# A nanobody against an Hpt domain protein

The target was an Hpt domain-containing protein from Desulfobacca acetoxidans.

Target sequence: MDIEAMARELGLERDEFLEILALFLEAGWQDLTALETEFRRGAFEAAAAAAHSLKGAALNLGLQDIASQARQLEQAAKNASLEGVAGRLTSLGEQLRHLGRLAEIQQST

Starting nanobody (numbered sequentially, not by an antibody scheme): QVQLQESGGGLVQAGGSLRLSCAASGNIFSDYLTGWYRQAPGKEREFVAAINVDDNTKYADSVKGRFTISRDNAKNTVYLQMNSLKPEDTAVYYCASDLGGYWGQGTQVTVSS

Modelled complex:
């Protein structure tokens, strides 16, 4: 999905969406870092909270794949489950990097 | 790459005890959540117990009061002490660490009635 399609889905001008996307990426990287750190050390409540925050922010922007991965990590933290956790964290990192590249390309005008 | 190796499984009568060990090839247990999981034939793998970096522990309801997880950082080993074993505890037991990126091959625990 491209930037203009995403903005249109939310009823936003392109520049408005890029501003919100930049805020999402900043907060999203903080949430992903906290999620990995807290899950790795077994701080399950903090890990679940970081995953919940990332899920909510992703849903607000229509980023359903990110929201789905964050939901699974939230549930894994609540259940103390390690099944699939490392792979989902890697996938989330790749998705955030991809969105960052898209946002940078769209800002060169 | 960290390798995890479980040991200490076997056949035991109901009411008996076993101690499982999880040895790591690297010094990781002071820095990572480590847990025990089990899988009975035809069932999904389920959580049993975990110990975090601060020595806080978590247990599945089915094993509370009977199982104890502990860590010996000097030996780079995590243990699962299993007391008052029941036939429903029969499963392959796995330890996992490194965010579930690595699982050992498991150790069989069989509890006869």
């Amino acid at each position: 999905m491209d930037i203009e399609a995403m903005a249109r889905e939310l009823g936003l001008e392109r520049d408005e969406f890029l501003e919100i996307l930049a805020l999402f990426l900043e907060a999203g990287w903080q949430d992903l870092t906290a999620l990995e750190t807290e899950f790795r050390r077994g701080a399950f409540e903090a890990a679940a909270a970081a995953a919940h925050s990332l899920k909510g922010a992703a849903l607000n922007l229509g980023l359903q794949d990110i929201a789905s991965q964050a939901r699974q990590l939230e549930q894994a933290a609540k259940n103390a489950s390690l099944e699939g956790v490392a792979g989902r964290l890697t996938s989330l990192g790749e998705q955030l990097r991809h969105l960052g590249r898209l946002a940078e390309i769209q800002q060169s005008t | 790459q960290v390798q995890l190796q479980e040991s200490g499984g076997g056949l035991v009568q109901a009411g008996g005890s076993l101690r499982l060990s999880c040895a790591a090839s690297g010094n990781i247990f002071s820095d990572y959540l480590t847990g025990w999981y089990r899988q009975a034939p035809g069932k999904e793998r389920e959580f049993v117990a975990a110990i975090n970096v601060d020595d806080n522990t978590k247990y599945a309801d089915s094993v509370k009061g009977r199982f104890t997880i502990s860590r010996d950082n000097a030996k780079n080993t995590v243990y699962l002490q299993m007391n008052s074993l029941k036939p429903e505890d029969t499963a392959v037991y796995y330890c996992a660490s490194d965010l579930g990126g690595y699982w050992g091959q498991g150790t069989q625990v069989t509890v006869s009635s």

All structures here were modelled, and every effect on binding is a prediction drawn from them, not a measurement.

## CDR3 and the target's helices

The first mutant was L99F. In the starting design, our initial reference, CDR3's Leu99 lay against the target's Phe39, Arg40, Val85, Ala86 and Leu89, with a backbone hydrogen bond to Ala86. The mutant was predicted to be a looser binder. It could not be placed reliably, so its contacts are unknown, but a rigid ring may be too bulky for this mostly hydrophobic patch.

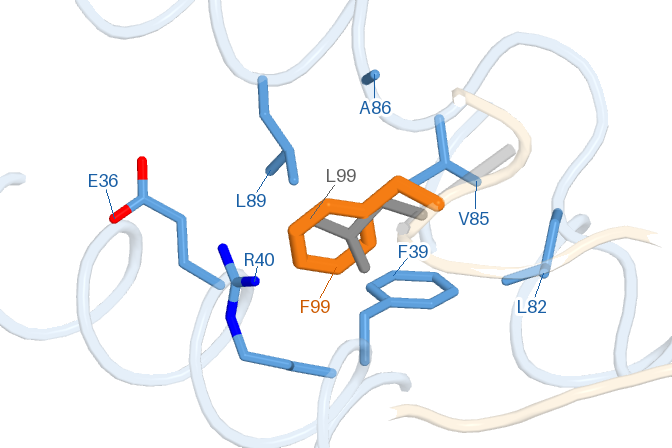
L99F beside the target's Phe39, Arg40, Val85, Ala86 and Leu89, with the old side chain gray, the new one orange and target residues blue. The close-ups each come from a single predicted structure, whose polar contacts are dashed; some don't hold up in repeat predictions, and the text doesn't count them.

V53M/A96M/L99Q changed Leu99 along with Val53, which touched the target's Arg41 and bonded to its backbone, and Ala96, which grazed the target's Leu82. The combination sharply weakened predicted affinity. No dependable binding mode emerged. Burying a polar glutamine could be costly, though either methionine may share the blame.

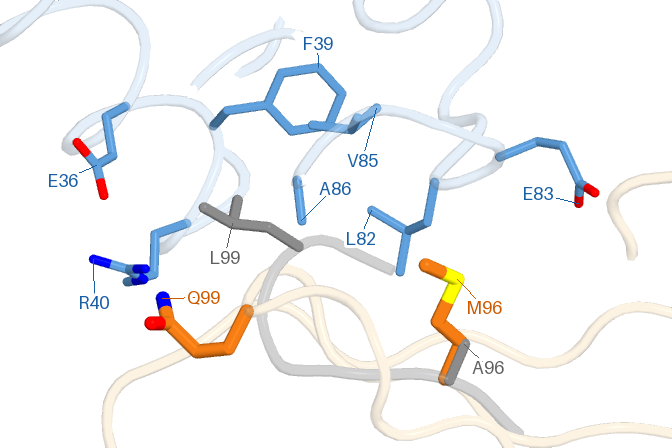
L99Q and A96M, laid onto the reference's pose, near the target's Phe39, Arg40, Leu82 and Val85.

S97V/D98S/L99Y replaced Leu99 and the two residues before it. Ser97 had only brushed the target's Leu82, while Asp98 formed a salt bridge with its Arg40. The complex was predicted to form less readily. Its geometry was again uncertain, leaving both the removed charge and the large ring as plausible causes.

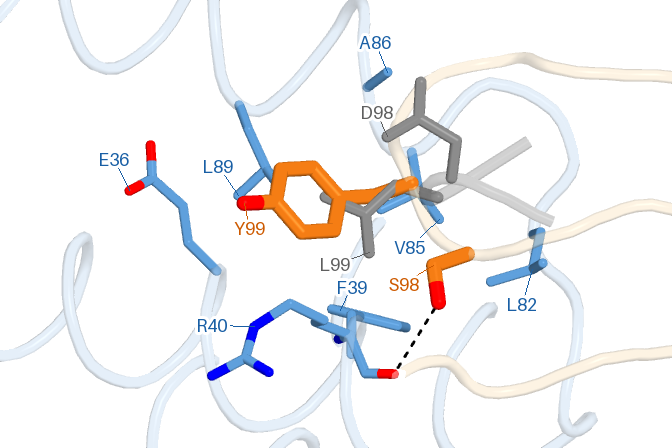
L99Y and D98S near the target's Phe39, Arg40, Val85 and Ala86.

## CDR1 and CDR2 along Arg40 to Gly42

In Y32E/N52Q/A96G, the outgoing Tyr32 had rested on the target's Arg40, Asn52 had hydrogen-bonded to the backbone of its Gly42, and Ala96 had skimmed its Leu82. The modelled interface was likely far worse than the reference's. With no trustworthy structure, the cause stayed open, although a longer amide at position 52 might not suit such a close approach to the target's backbone.

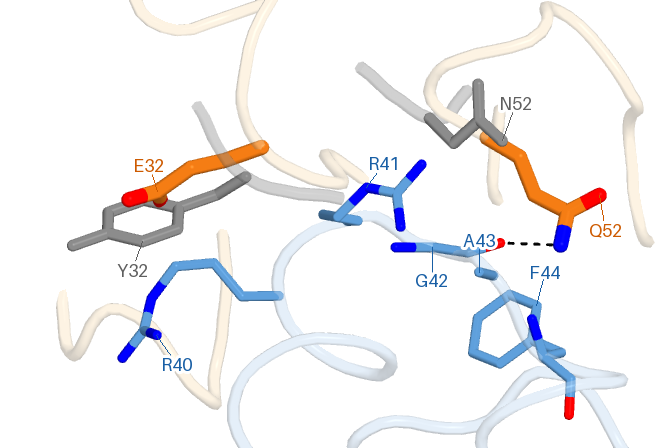
N52Q and Y32E beside the target's Arg40, Arg41 and Gly42.

Next came L33V/G101R. Leu33 shared a backbone hydrogen bond with the target's Arg40 and leaned on its Gly42 and Phe44, while Gly101 hardly reached its Ala86. This mutant was predicted to be a much tighter binder and became the reference. Val33 kept leucine's contacts, Arg101 settled on Ala86, and the binder's Trp103 met the target's Glu83, although the Asp98 salt bridge dropped out of this model. A compact valine may fit better while arginine adds contact surface, but neither was tested alone.

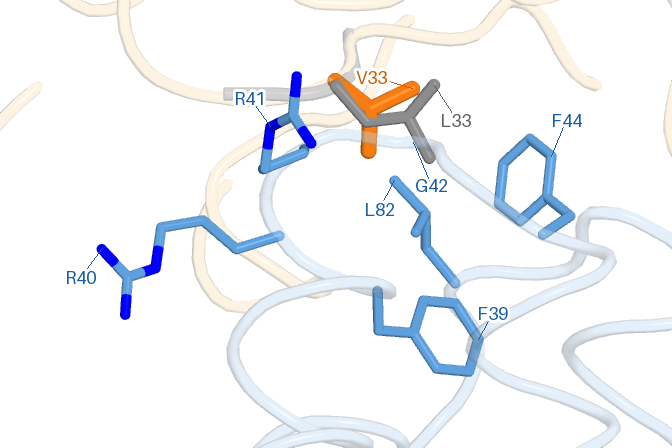
L33V beside the target's Arg40, Gly42 and Phe44.

V33M/L99F enlarged both Val33, next to the target's Gly42 and Phe44, and Leu99, on the patch around its Phe39. The pair greatly reduced predicted affinity. The model gave no reliable placement, but crowding would be consistent with the earlier result for L99F alone.

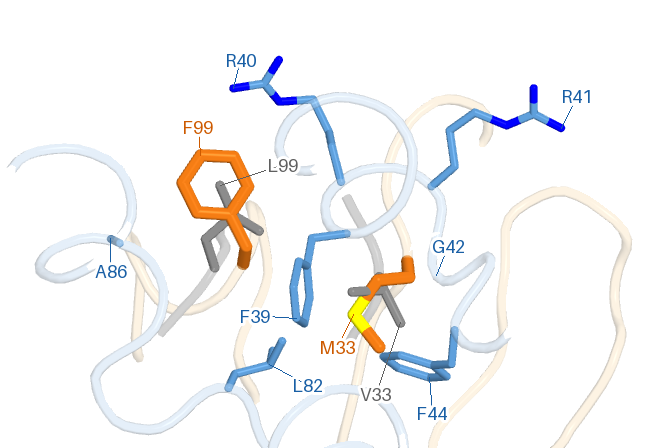
L99F and V33M among the target's Phe39, Arg40, Gly42, Phe44 and Ala86.

N52S/L99S shortened Asn52, which sat against the target's Gly42, and Leu99, which covered its Phe39, Arg40, Val85 and Ala86. The complex was expected to form less readily. Ser52 still touched Gly42, and Val33 gained contact with the target's Arg40 and Leu82, but Ser99 kept only the backbone bond to Ala86. Leaving the hydrophobic patch uncovered was the likeliest cost.

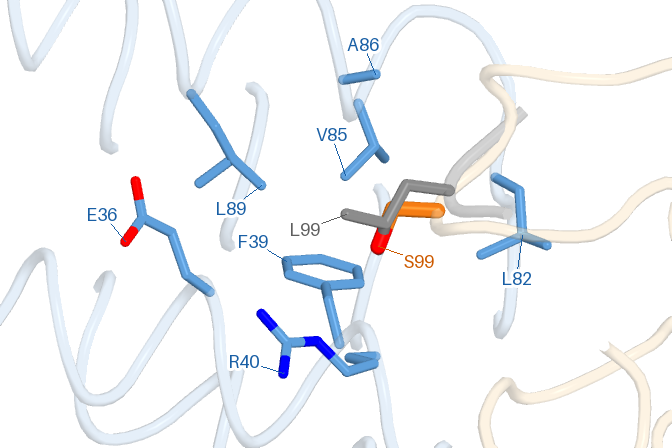
L99S facing the target's Phe39, Arg40, Val85 and Ala86.

## The Phe44 and Arg40 flanks

K58W replaced a CDR2 lysine that lay across the target's Phe44 and Ala80. The predicted interface was likely worse than the reference's. Trp58 touched the same residues, and contacts appeared elsewhere, including the bond from Asn52 to the target's Gly42. However, the framework's Tyr37 lost its hydrogen bond to Ala80 and its contact with the target's Leu82. The ring may have shifted the binder at Tyr37's expense.

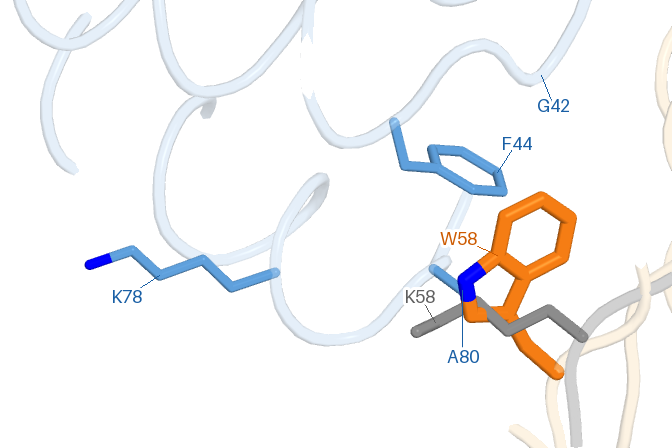
K58W beside the target's Phe44 and Ala80.

Y32D/L99R put charges in place of Tyr32, which touched the target's Arg40, and Leu99, on the neighboring hydrophobic patch. The result was a looser binder in the prediction. Asp32 formed a salt bridge with Arg40 and Arg99 kept leucine's contacts, but Arg99 also brought a positive charge close to Arg40, and Val53 lost its backbone bond to the target's Arg41. Those costs probably outweighed the new bridge.

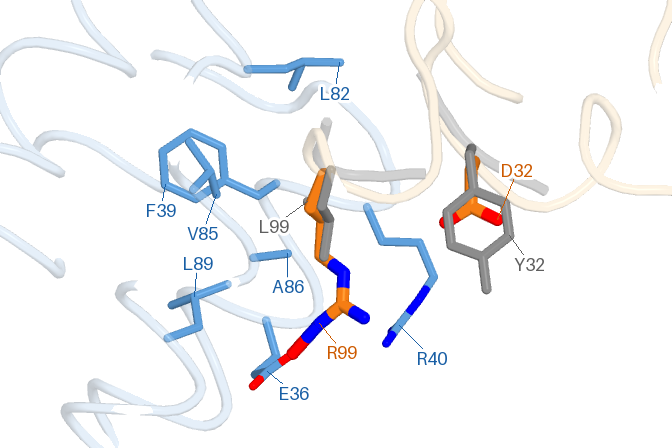
L99R and Y32D near the target's Phe39, Arg40, Val85 and Ala86.

D31E lengthened a CDR1 aspartate that had only marginal contact with the target's Arg40. It left predicted affinity about as it was, and was not kept. Glu31 was just as peripheral, so the same charge on a longer chain presumably made little difference.

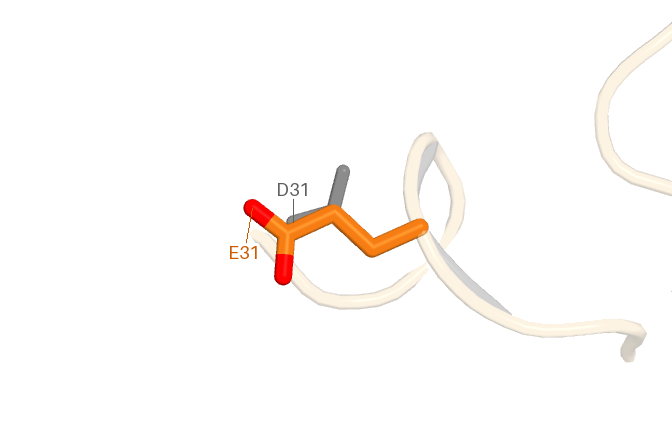
D31E, with no target residue close enough to be drawn.

## Around the Ala80 to Gly84 loop

Y32V/K58W/G100D altered Tyr32 on the target's Arg40, Lys58 on its Phe44 and Ala80, and Gly100, which grazed its Leu82. The complex was predicted to form more readily, making this mutant the reference. Asp100 lay along the target's Leu82, Glu83 and Gly84 and hydrogen-bonded to the backbones of Gly84 and Ala86. Val32 scarcely reached Arg40, while Trp58 kept lysine's partners and Tyr37 again lost its contacts.

Since K58W alone had fared worse, Asp100 was the most plausible source of the gain, though it was never isolated. A short carboxylate is well suited to accepting hydrogen bonds from exposed backbone amides where a helix begins.

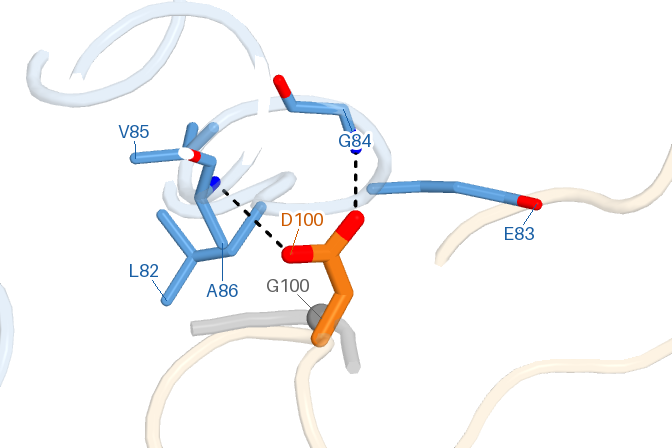
G100D against the target's Leu82, Glu83, Gly84 and Ala86.

D54Y/R101S removed two charges. In the reference, Asp54 formed a salt bridge with the target's Arg41, while Arg101 formed one with its Glu36 and rested on its Ala86, despite lying near its Arg40. The computed interface was likely much worse. Tyr54 only brushed Arg41, and Ser101 only brushed Ala86. Losing the bridges probably explained the drop, but their shares could not be separated.

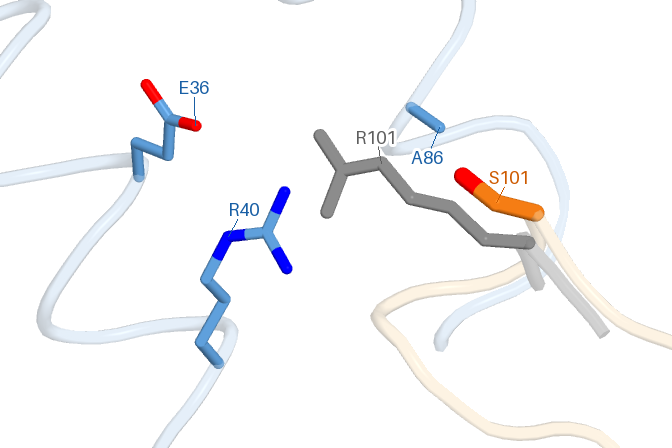
R101S near the target's Glu36, Arg40 and Ala86.

A50N replaced a CDR2 alanine that just reached the target's Ala80. The mutant was predicted to bind about as tightly as the reference, which stayed in place. Asn50 did add a hydrogen bond to the Ala80 backbone, but that may only have repaid the cost of taking its amide out of water.

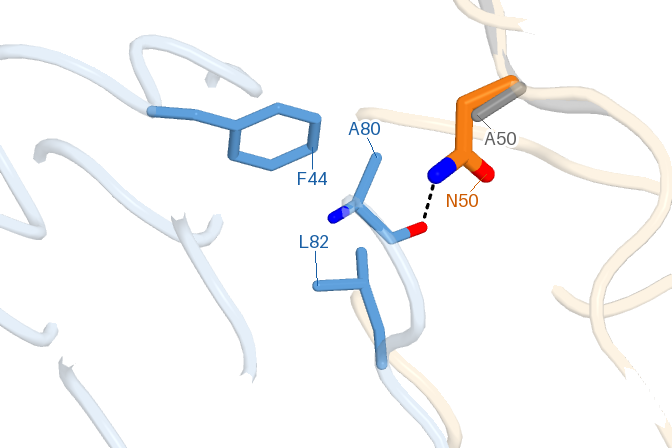
A50N beside the target's Phe44, Ala80 and Leu82.

## The surfaces around Phe39 and Arg40

V33Y/L99F placed aromatic rings at two central positions. Val33 now touched the target's Gly42 and Leu82, and Leu99 its Phe39, Arg40, Val85 and Ala86. The substitutions weakened predicted affinity by a wide margin. Yet Tyr33 added contact with the target's Phe44 and a hydrogen bond to its Ala80 backbone, while Phe99 also reached Leu82 and Leu89. These contacts did not explain the loss, though strain from fitting the rings is possible.

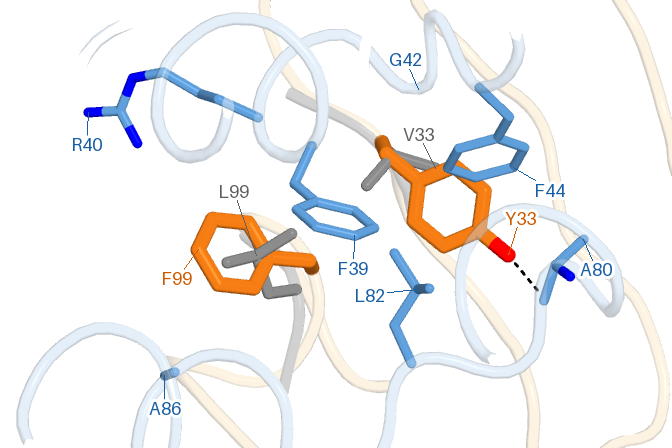
L99F and V33Y among the target's Phe39, Gly42, Phe44, Ala80 and Leu82.

L99V trimmed the leucine that sat on the target's Phe39, Arg40, Val85 and Ala86. The modelled complex formed more readily, and this mutant became the reference. Val99 kept Phe39, Arg40 and Val85, and exchanged Ala86 for the target's Leu82. Valine probably covered the patch with less crowding, while keeping the hydrophobic character that serine, glutamine and arginine lacked.

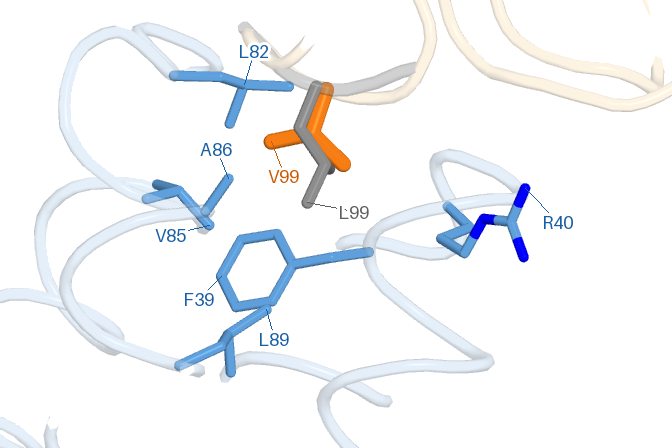
L99V beside the target's Phe39, Arg40, Leu82 and Val85.

D31K/D54E/D98S changed three aspartates. Asp31 grazed the target's Arg40, Asp54 by now only grazed its Arg41, and Asp98 was again salt-bridged to Arg40. The predicted interface was likely far worse than the reference's. Lys31 and Glu54 remained peripheral, Ser98 could not replace the bridge, and Val99 lost contact with Arg40. Removing a negative charge and adding a positive one near the target's arginines was the probable cause.

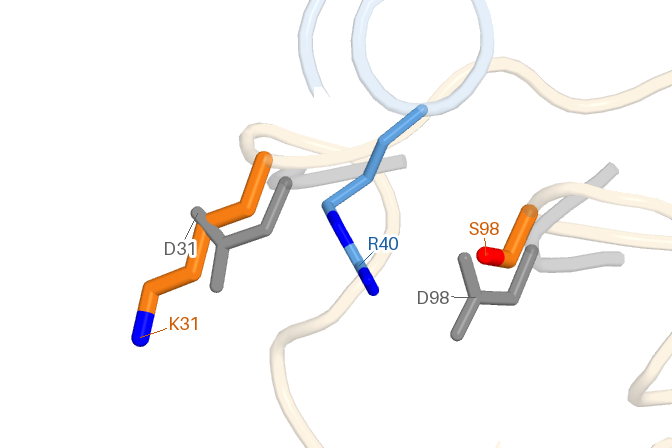
D98S and D31K near the target's Arg40.

## What this target wants from a binder

The best design carried Y32V/L33V/K58W/L99V/G100D/G101R. It had a confidently modelled interface and was predicted to bind far better than the starting nanobody.

Final sequence: QVQLQESGGGLVQAGGSLRLSCAASGNIFSDVVTGWYRQAPGKEREFVAAINVDDNTWYADSVKGRFTISRDNAKNTVYLQMNSLKPEDTAVYYCASDVDRYWGQGTQVTVSS

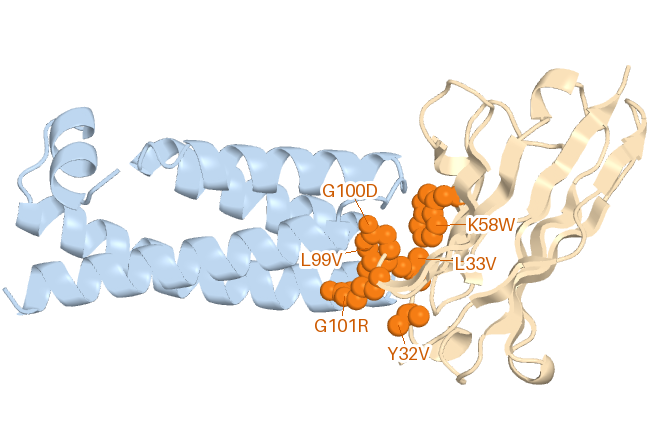
The final complex, with the target pale blue, the binder pale orange and side chains that differ from the start as orange spheres.

The predictions favor compact hydrophobic side chains at the center: valine at binder position 99, against the target's Phe39, Leu82 and Val85, and valine at 33, beside its Gly42. Evidence was firmest at 99, where single substitutions put valine above leucine and leucine above phenylalanine.

Around that center, they favor polar groups with specific partners, though this evidence came from combined substitutions. The binder's Asp98 paired with the target's Arg40, Asp100 bonded to the backbone of its Gly84 and Ala86, and Asn52 to that of its Gly42. Arg101 covered the target's Ala86, and an acid at 54 could sometimes reach its Arg41. Binder residues 33 and 53 anchored the complex through backbone bonds to Arg40 and Arg41, while the framework's Tyr37, Arg45, Phe47 and Trp103 held the target's Ala80 to Glu83 stretch. Trp58 was tolerated in combination but never shown to help.

The predictions argue against large side chains at 33 and 99, polar or charged ones at 99, and removing the acid that faces the target's Arg40. Extra contacts or hydrogen bonds did not by themselves bring better predicted binding.